The target is a SnoaL-like domain-containing protein from Lactobacillus's close relative Lentilactobacillus.

Target sequence: MSEKEQTINQYFQLSDQASKSQAALHSIIELFADDAEIFGATGETCAGTKAITNFFTDFFNRNVKLKHLCHVFMADNHYKAEWAVSGQKKTGDLFALHGYDTYEFDSTNHIKYLKVTIAN

Starting nanobody, numbered sequentially along the chain: QVQLVESGGGLVQAGGSLRLSCAVSGRTFNILAMGWFRQAPGKEREFVATIYGTKGTKLYADSVKGRFTISRDTAKNMVFLQMNSLKIEDTALYYCAVAKLEPDDDDDDYEVTIYWGQGTQVTVSS

Predicted complex (target, then binder):
């Protein structure tokens, strides 16, 4: 398993803990380059550490429980992940989503680009 | 399965300095963060400082910003707390802590486990 595949797997493992662990939340942020960009499924964008920190903090604060399955693969000269998540919001609402991520990494093996696409 | 040993505590006059050290041994893989917490008599344990990941991002409690500095030696699995401009209210038992990402009993799930040291006493006198 490549170092980049290991980073992506760790990202999903940490995502299942970040709603209840500050260590997990900040460790997700540590996987991203300081100048990284995230492109969300509905057209939202985050660039740089401050925006990415706010994005993940807000997301995980809205949820009490998350469980991801993921499959990391290579396509179109990029690392990608197919994922499925079930979750419960702080409001009590249950949800489930299926989607795909596209990743690019910098020379120090930090995530520099993440594009999220929701299937269905 | 992880052992944390703090050292460097003691008695110091207000305005003085101390350097705390923590050696981490045992199963040290998958450490997410290393940090310091403190507990004064009759109070809850409170966060002091943490250093994260490969980039070494540092976070501090507001009460210690500008006075305390966290650092680490990753090769030796050590974390340090340089405490300057000490105040009487800094008097506490200081704990080293390590957060690890570990598989739980089911192997398919991962969780964060916090490991604690026994603590080292810091006493600041007037």

All structures and binding effects here are computed rather than measured, and may be mistaken.

## Variant 1

The binder changes from L to W at position 59, in CDR2, and A to F at position 99, in CDR3. We would call the pair a predicted winner for binding. W59 lies against target H26, as leucine does, while F99 packs on target A23, which alanine only grazes. Binder V112 loses contact with target S21. The larger side chains plausibly bury more surface, though their contributions cannot be separated. This variant becomes the working design.

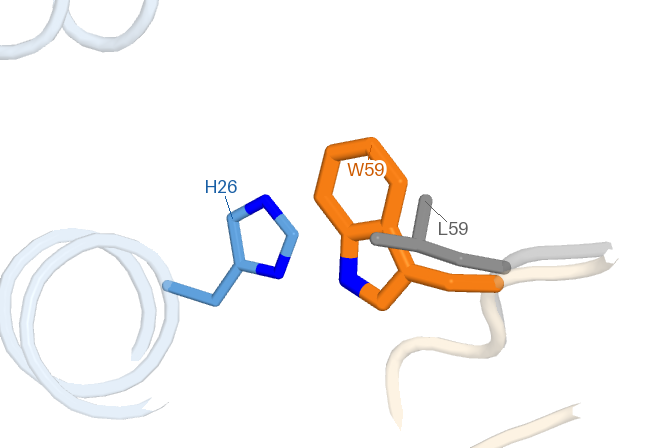
L to W at position 59 beside target H26, with the old side chain gray, the new one orange and target residues blue. Each close-up shows one of several predicted models, with close polar atoms joined by dashes; the text counts only contacts that most of the models share.

## Variant 2

With T to I at position 54, in CDR2, the modelled complex is looser than with the working design. Threonine hydrogen-bonds to target H110, which an isoleucine side chain cannot do. I54 instead rests against target E30 and L31, with a backbone hydrogen bond to E30, and binder L32 leaves target S27. The new packing apparently fails to offset these losses, and T54 stays.

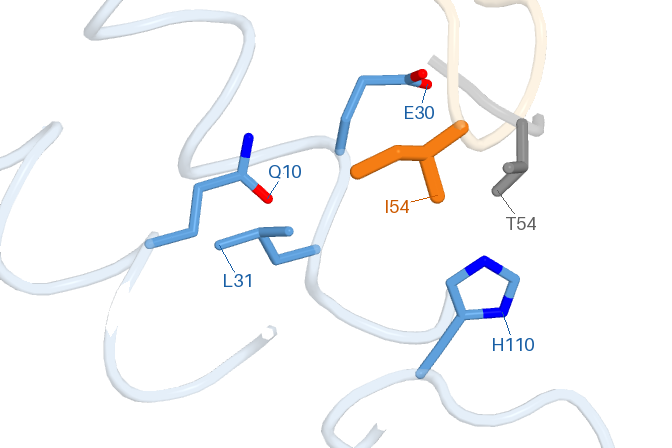
T to I at position 54, with target Q10, E30, L31 and H110.

## Variant 3

T to I at position 54 is now paired with T to G at position 57. Our calculations indicate that the pair is roughly neutral toward complex formation. I54 again trades target H110 for E30 and L31, while G57 hydrogen-bonds to E30 through its backbone in place of the threonine bond. Glycine seems to offset the cost of I54, perhaps by letting CDR2 adjust. Neither substitution is kept.

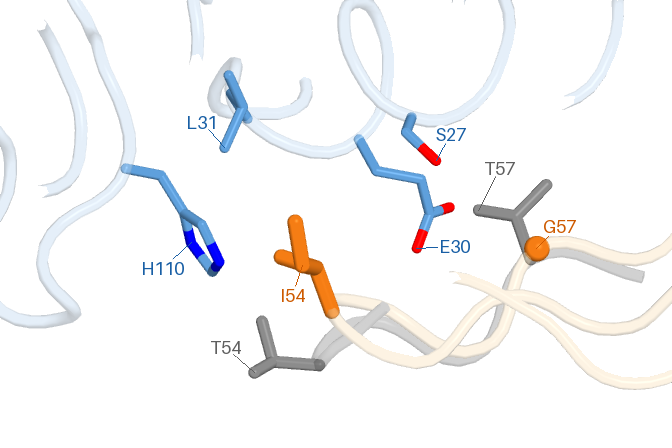
T to I at position 54 and T to G at position 57, with target S27, E30, L31 and H110.

## Variant 4

Y to L at position 52, in CDR2, with E to Y at position 111, in CDR3, is a large predicted loss for binding. In the working design, Y52 spans target A23, H26 and E30, whereas E111 only brushes target Q17. The variant cannot be placed reliably on the target, so its contacts are unknown. Removing the well-packed ring is the likelier cause, although this is not isolated. Both substitutions are discarded.

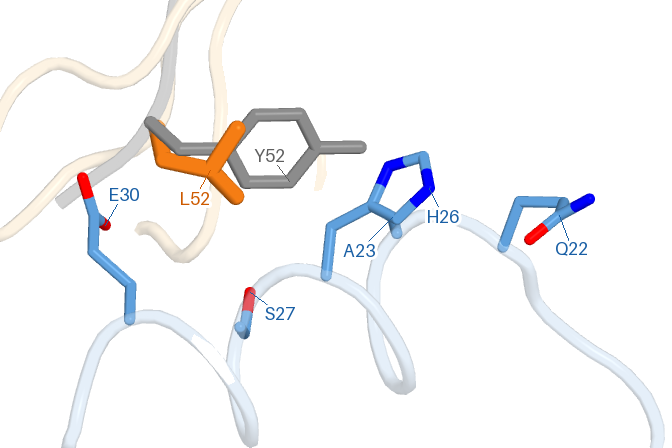
Y to L at position 52, with target Q22, A23, H26, S27 and E30.

## Variant 5

The next substitutions are G to K at position 56 and T to H at position 57, both in CDR2. We would call them a predicted loser for binding. H57 preserves the hydrogen bond to target E30 and adds packing there. K56, however, loses the backbone bond that glycine makes to E30 and forms no salt bridge despite its charge. The loop may favor glycine's flexibility here. The working design is unchanged.

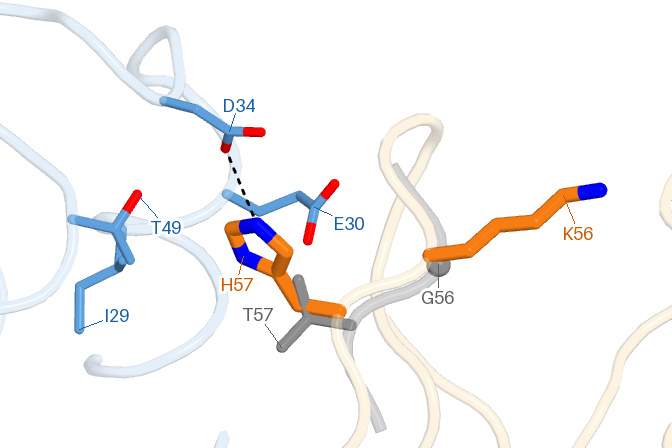
G to K at position 56 and T to H at position 57, with target I29, E30, D34 and T49.

## Variant 6

The complex bearing Y to G at position 110, in CDR3, is predicted to be much looser. The backbone hydrogen bond to target Q17 survives, but the ring's packing against target Q13 disappears. Binder D109 also comes close to target D16, bringing two negative charges together. The tyrosine probably both covers the helix and holds the acidic loop in place, and it is retained.

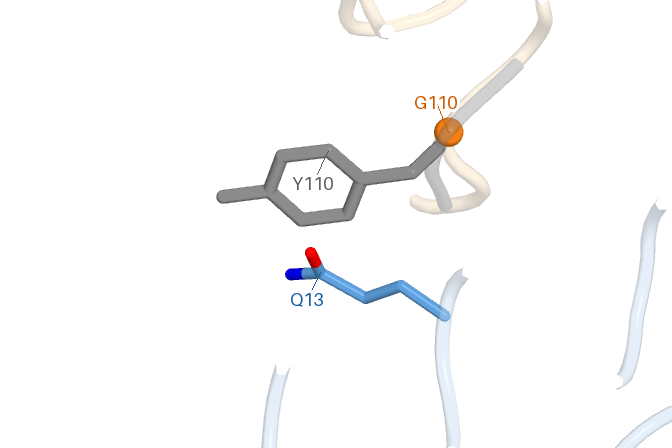
Y to G at position 110, with target Q13.

## Variant 7

This variant carries A to G at position 33, in CDR1, and F to I at position 99. Our calculations indicate that the pair favors complex formation. Neither residue at position 33 touches the target consistently, and I99 packs on target A23 as phenylalanine does.

The differences appear elsewhere. Binder T54 and T57 gain backbone hydrogen bonds to target E30, and W59 reaches target I29. Binder L32 withdraws from target L14 and S27, and Y52 from A23. The smaller side chains may let CDR2 settle more closely, but neither can be credited alone. Both enter the working design.

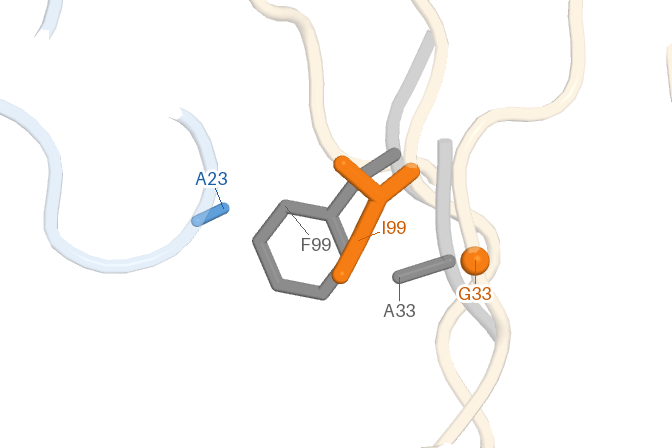
A to G at position 33 and F to I at position 99, with target A23.

## Variant 8

G to N at position 53 with G to K at position 56 is a large computed loss for binding. N53 stays at the edge of target E30, and K56 keeps the backbone bond to it. Binder Y52 and T54 gain hydrogen bonds to target H26 and E30, respectively. However, Y52 leaves target S27, T54 releases target H110, and T57 loses its backbone bond to E30. K56 is shared with variant 5 and may disturb the loop, though it is not tested alone. Neither change is kept.

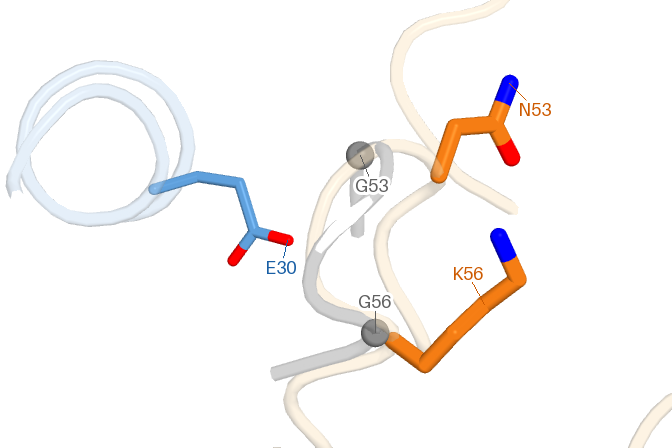
G to N at position 53 and G to K at position 56, with target E30.

## Variant 9

The binder changes from W to L at position 59 and I to E at position 99. We would call this a heavy loser for predicted binding. Tryptophan covers target H26, I29 and T53, whereas leucine reaches only H26. E99 still contacts target A23, but places a charge against a methyl group. Binder Y52 slips from target S27 and E30 toward A23, and L101 leaves target Q10. Either substitution could be responsible, and both are dropped.

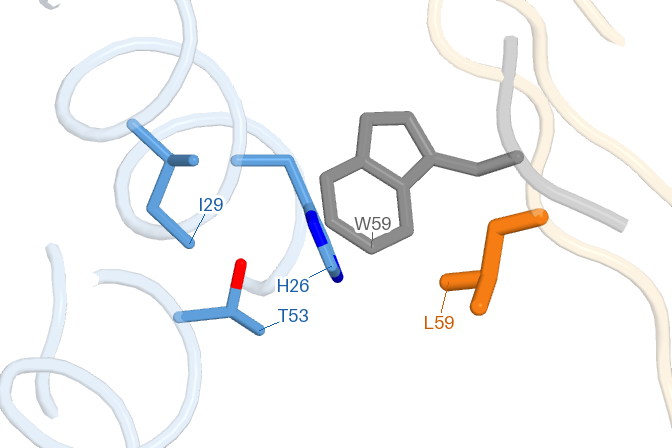
W to L at position 59, with target H26, I29 and T53.

## Variant 10

With W to L at position 59 alone, the modelled complex is much looser. Contact with target I29 and T53 again disappears. Binder L32 returns to target L14 and S27, Y52 moves from S27 to A23, and L101 leaves target Q10. This suggests that the broad indole ring helps seat the whole binder. Leucine alone could account for variant 9, leaving the effect of E99 unresolved. W59 stays.

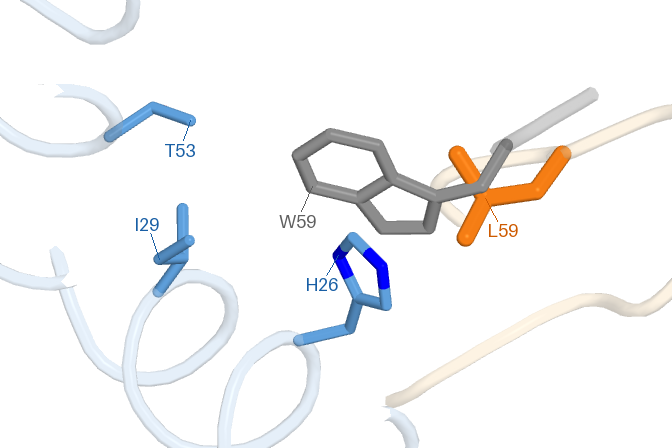
W to L at position 59, with target H26, I29 and T53.

## Variant 11

The substitution is W to Y at position 59. Our calculations indicate that it disfavors complex formation, though less severely than leucine. Tyrosine also reaches only target H26, with the same shifts at binder L32, Y52 and L101, and T57 loses its backbone bond to target E30. An aromatic face may recover some packing, but a single ring appears too small to span this patch. Tryptophan is retained.

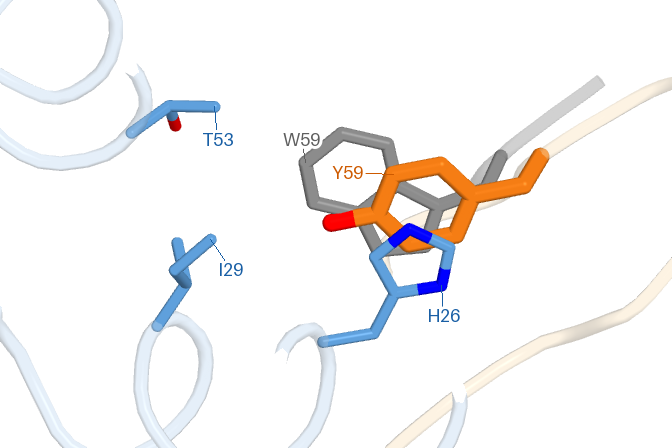
W to Y at position 59, with target H26, I29 and T53.

## Variant 12

Y to W at position 52 with Y to D at position 110 is a large predicted loss for binding. The original tyrosines pack on target H26, S27 and E30 and on target Q13, respectively. No dependable binding geometry emerges for the variant. D110 removes a ring that variant 6 suggests is important and adds charge to an acidic loop, so the effect of W52 remains unknown. Both tyrosines stay.

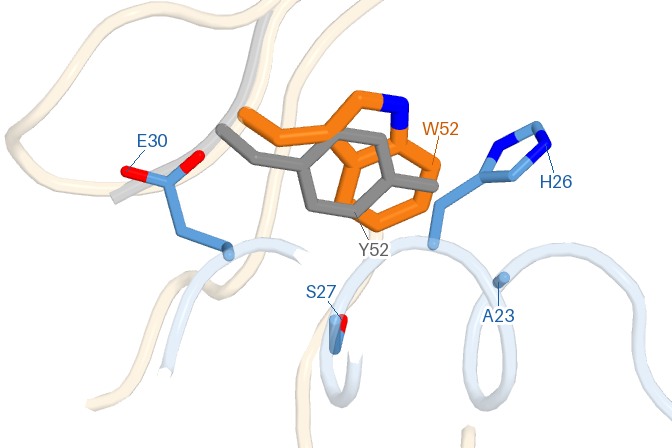
Y to W at position 52, with target A23, H26, S27 and E30.

## Variant 13

Next is K to R at position 55, in CDR2, which we would call a predicted loser for binding. Lysine packs on target E30 and H110, bonds to the backbone of target F32 and forms a salt bridge with target D34. Arginine keeps these, adding an E30 salt bridge and hydrogen bonds to the target backbone at I29 and E30.

Its neighbors fare less well: although binder Y52 regains target A23, T54 loses its bond to H110 and G56 its bond to E30. The bulkier guanidinium group may gain contacts at the expense of the loop's fit. K55 remains.

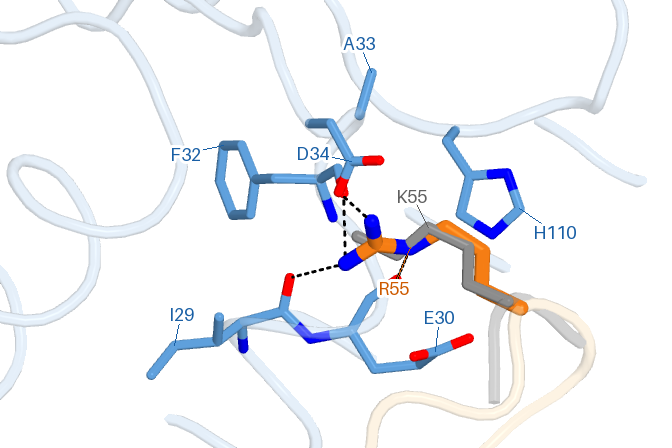
K to R at position 55, with target I29, E30, F32, A33, D34 and H110.

## Variant 14

The binder bearing L to Y at position 32, in CDR1, and Y to H at position 52 is expected to form a much looser complex. Y32 packs on target S27, E30 and L31, where leucine makes only glancing contacts. H52 keeps the tyrosine's partners, adds target A23 and hydrogen-bonds to S27, while binder F47 and T50 engage target H26. Yet T54 and T57 lose their backbone bonds to E30, and T54 releases target H110. The new contacts seem to displace more valuable ones, and neither substitution is adopted.

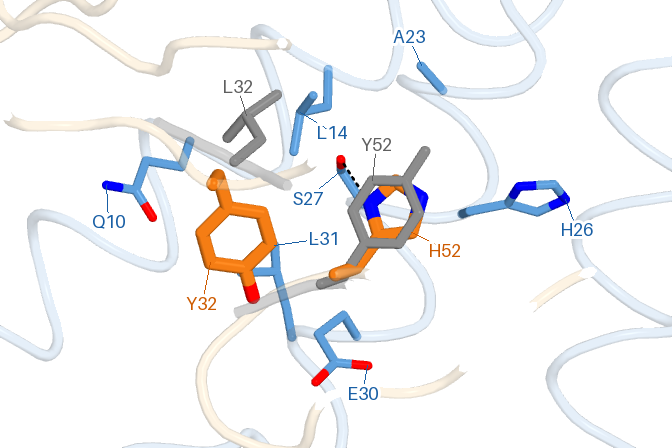
L to Y at position 32 and Y to H at position 52, with target Q10, L14, A23, H26, S27, E30 and L31.

## Variant 15

G to Y at position 53 is combined with D to E at position 109, in CDR3. Our calculations indicate that the pair disfavors complex formation. E109 preserves the salt bridge with target K67 and adds packing, while Y53 only skims target E30. Binder T54 gains packing on E30 but loses its hydrogen bond to target H110. That loss may contribute, but it cannot be assigned to either substitution. The working design is unchanged.

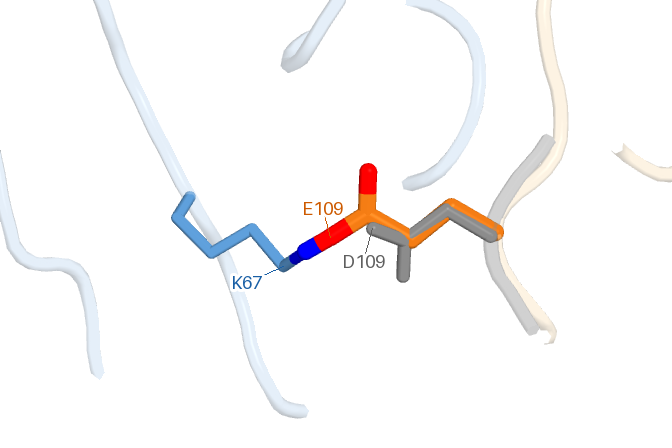
D to E at position 109, with target K67.

## Variant 16

G to R at position 53 with W to L at position 59 is a large computed loss for binding. R53 makes only marginal contact with target E30. L59 again gives up target I29 and T53, with the familiar shifts at binder L32, Y52 and L101, and T54 loses target H110. Since L59 alone is strongly unfavorable, the result says little about arginine. The pair is discarded.

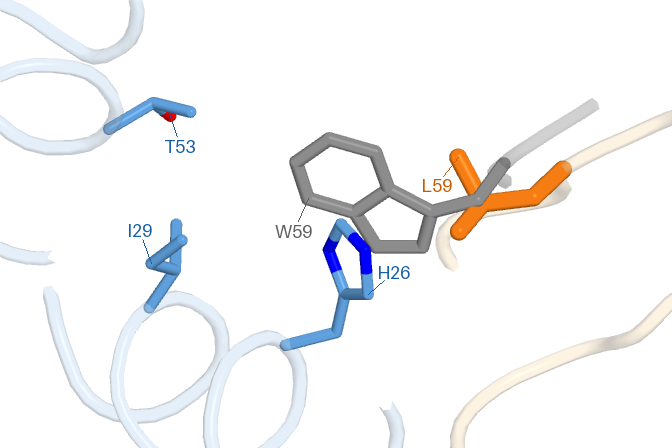
W to L at position 59, with target H26, I29 and T53.

## Variant 17

The substitutions are L to N at position 32 and I to V at position 99. We would call them a predicted loser for binding. N32 gains a hydrogen bond to target S27, and V99 still packs on target A23. Binder Y110 and V112 add contacts with target Q10 and Q17, respectively. However, T54 and G56 lose their backbone bonds to target E30, and T54 loses target H110. A poorer CDR2 fit may again outweigh gains elsewhere. L32 and I99 stay.

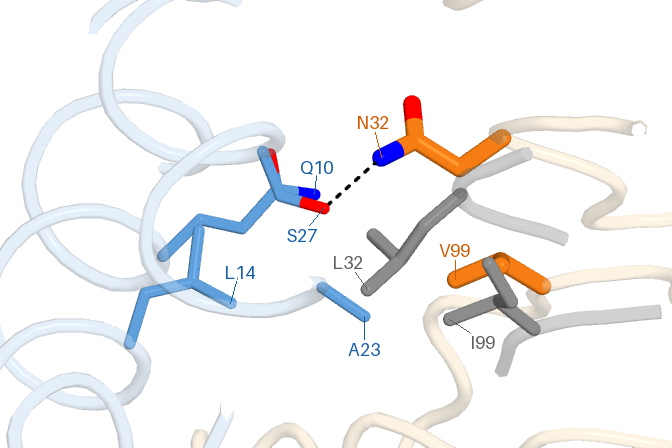
L to N at position 32 and I to V at position 99, with target Q10, L14, A23 and S27.

## Variant 18

With G to R at position 53 alone, the complex is predicted to be tighter than with the working design. The contacts do not explain this: arginine, like glycine, only grazes target E30, and binder T57 loses its backbone bond to that residue. Longer-range attraction to the acidic E30 is one possibility. Unlike the earlier variants at position 53, this one preserves the bond from binder T54 to target H110. R53 is carried forward.

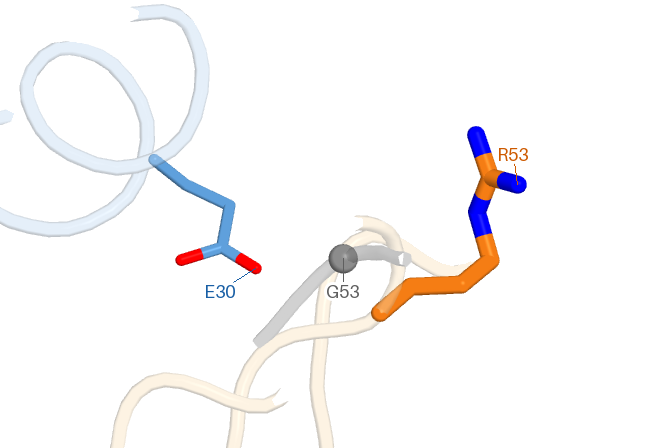
G to R at position 53, with target E30.

## Final design and target preferences

Variant 18 is the best design overall, with a confidently modelled interface and far better predicted binding than the starting nanobody. Its net substitutions are A to G at position 33, G to R at position 53, L to W at position 59 and A to I at position 99.

Final sequence: QVQLVESGGGLVQAGGSLRLSCAVSGRTFNILGMGWFRQAPGKEREFVATIYRTKGTKWYADSVKGRFTISRDTAKNMVFLQMNSLKIEDTALYYCAVIKLEPDDDDDDYEVTIYWGQGTQVTVSS

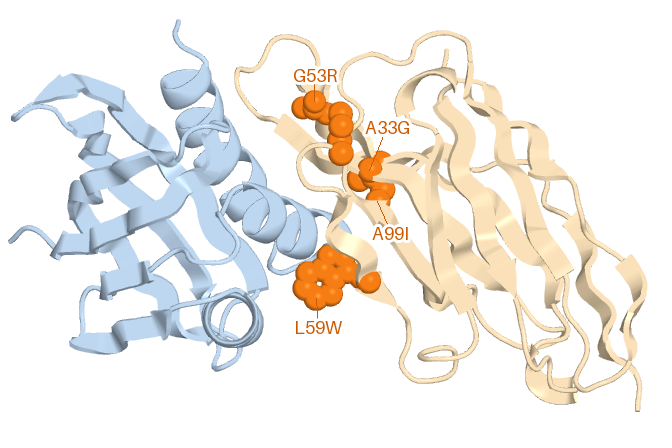
The final complex, with the target pale blue, the binder pale orange and side chains that differ from the start shown as orange spheres.

The predictions favor a binder whose CDR2 fits closely around target E30, with hydrogen bonds from positions 54 to 57. They prefer a small hydroxyl side chain at position 54 for target H110 and lysine at position 55 for target D34. Arginine is favored over glycine at position 53, for uncertain reasons. Glycine at position 56 and tyrosine at position 52, against target H26, S27 and E30, appear worth keeping, although both are only replaced in pairs.

The clearest preferences are for large aromatic side chains: tryptophan at position 59 across target H26, I29 and T53, and tyrosine at position 110 against target Q13. The best model also has compact, nonpolar I99 on target A23, introduced together with G33, and an acidic residue at position 109 facing target K67. The predictions disfavor shrinking W59 or Y110, and adding local contacts at the cost of CDR2's hydrogen bonds to target E30 and H110.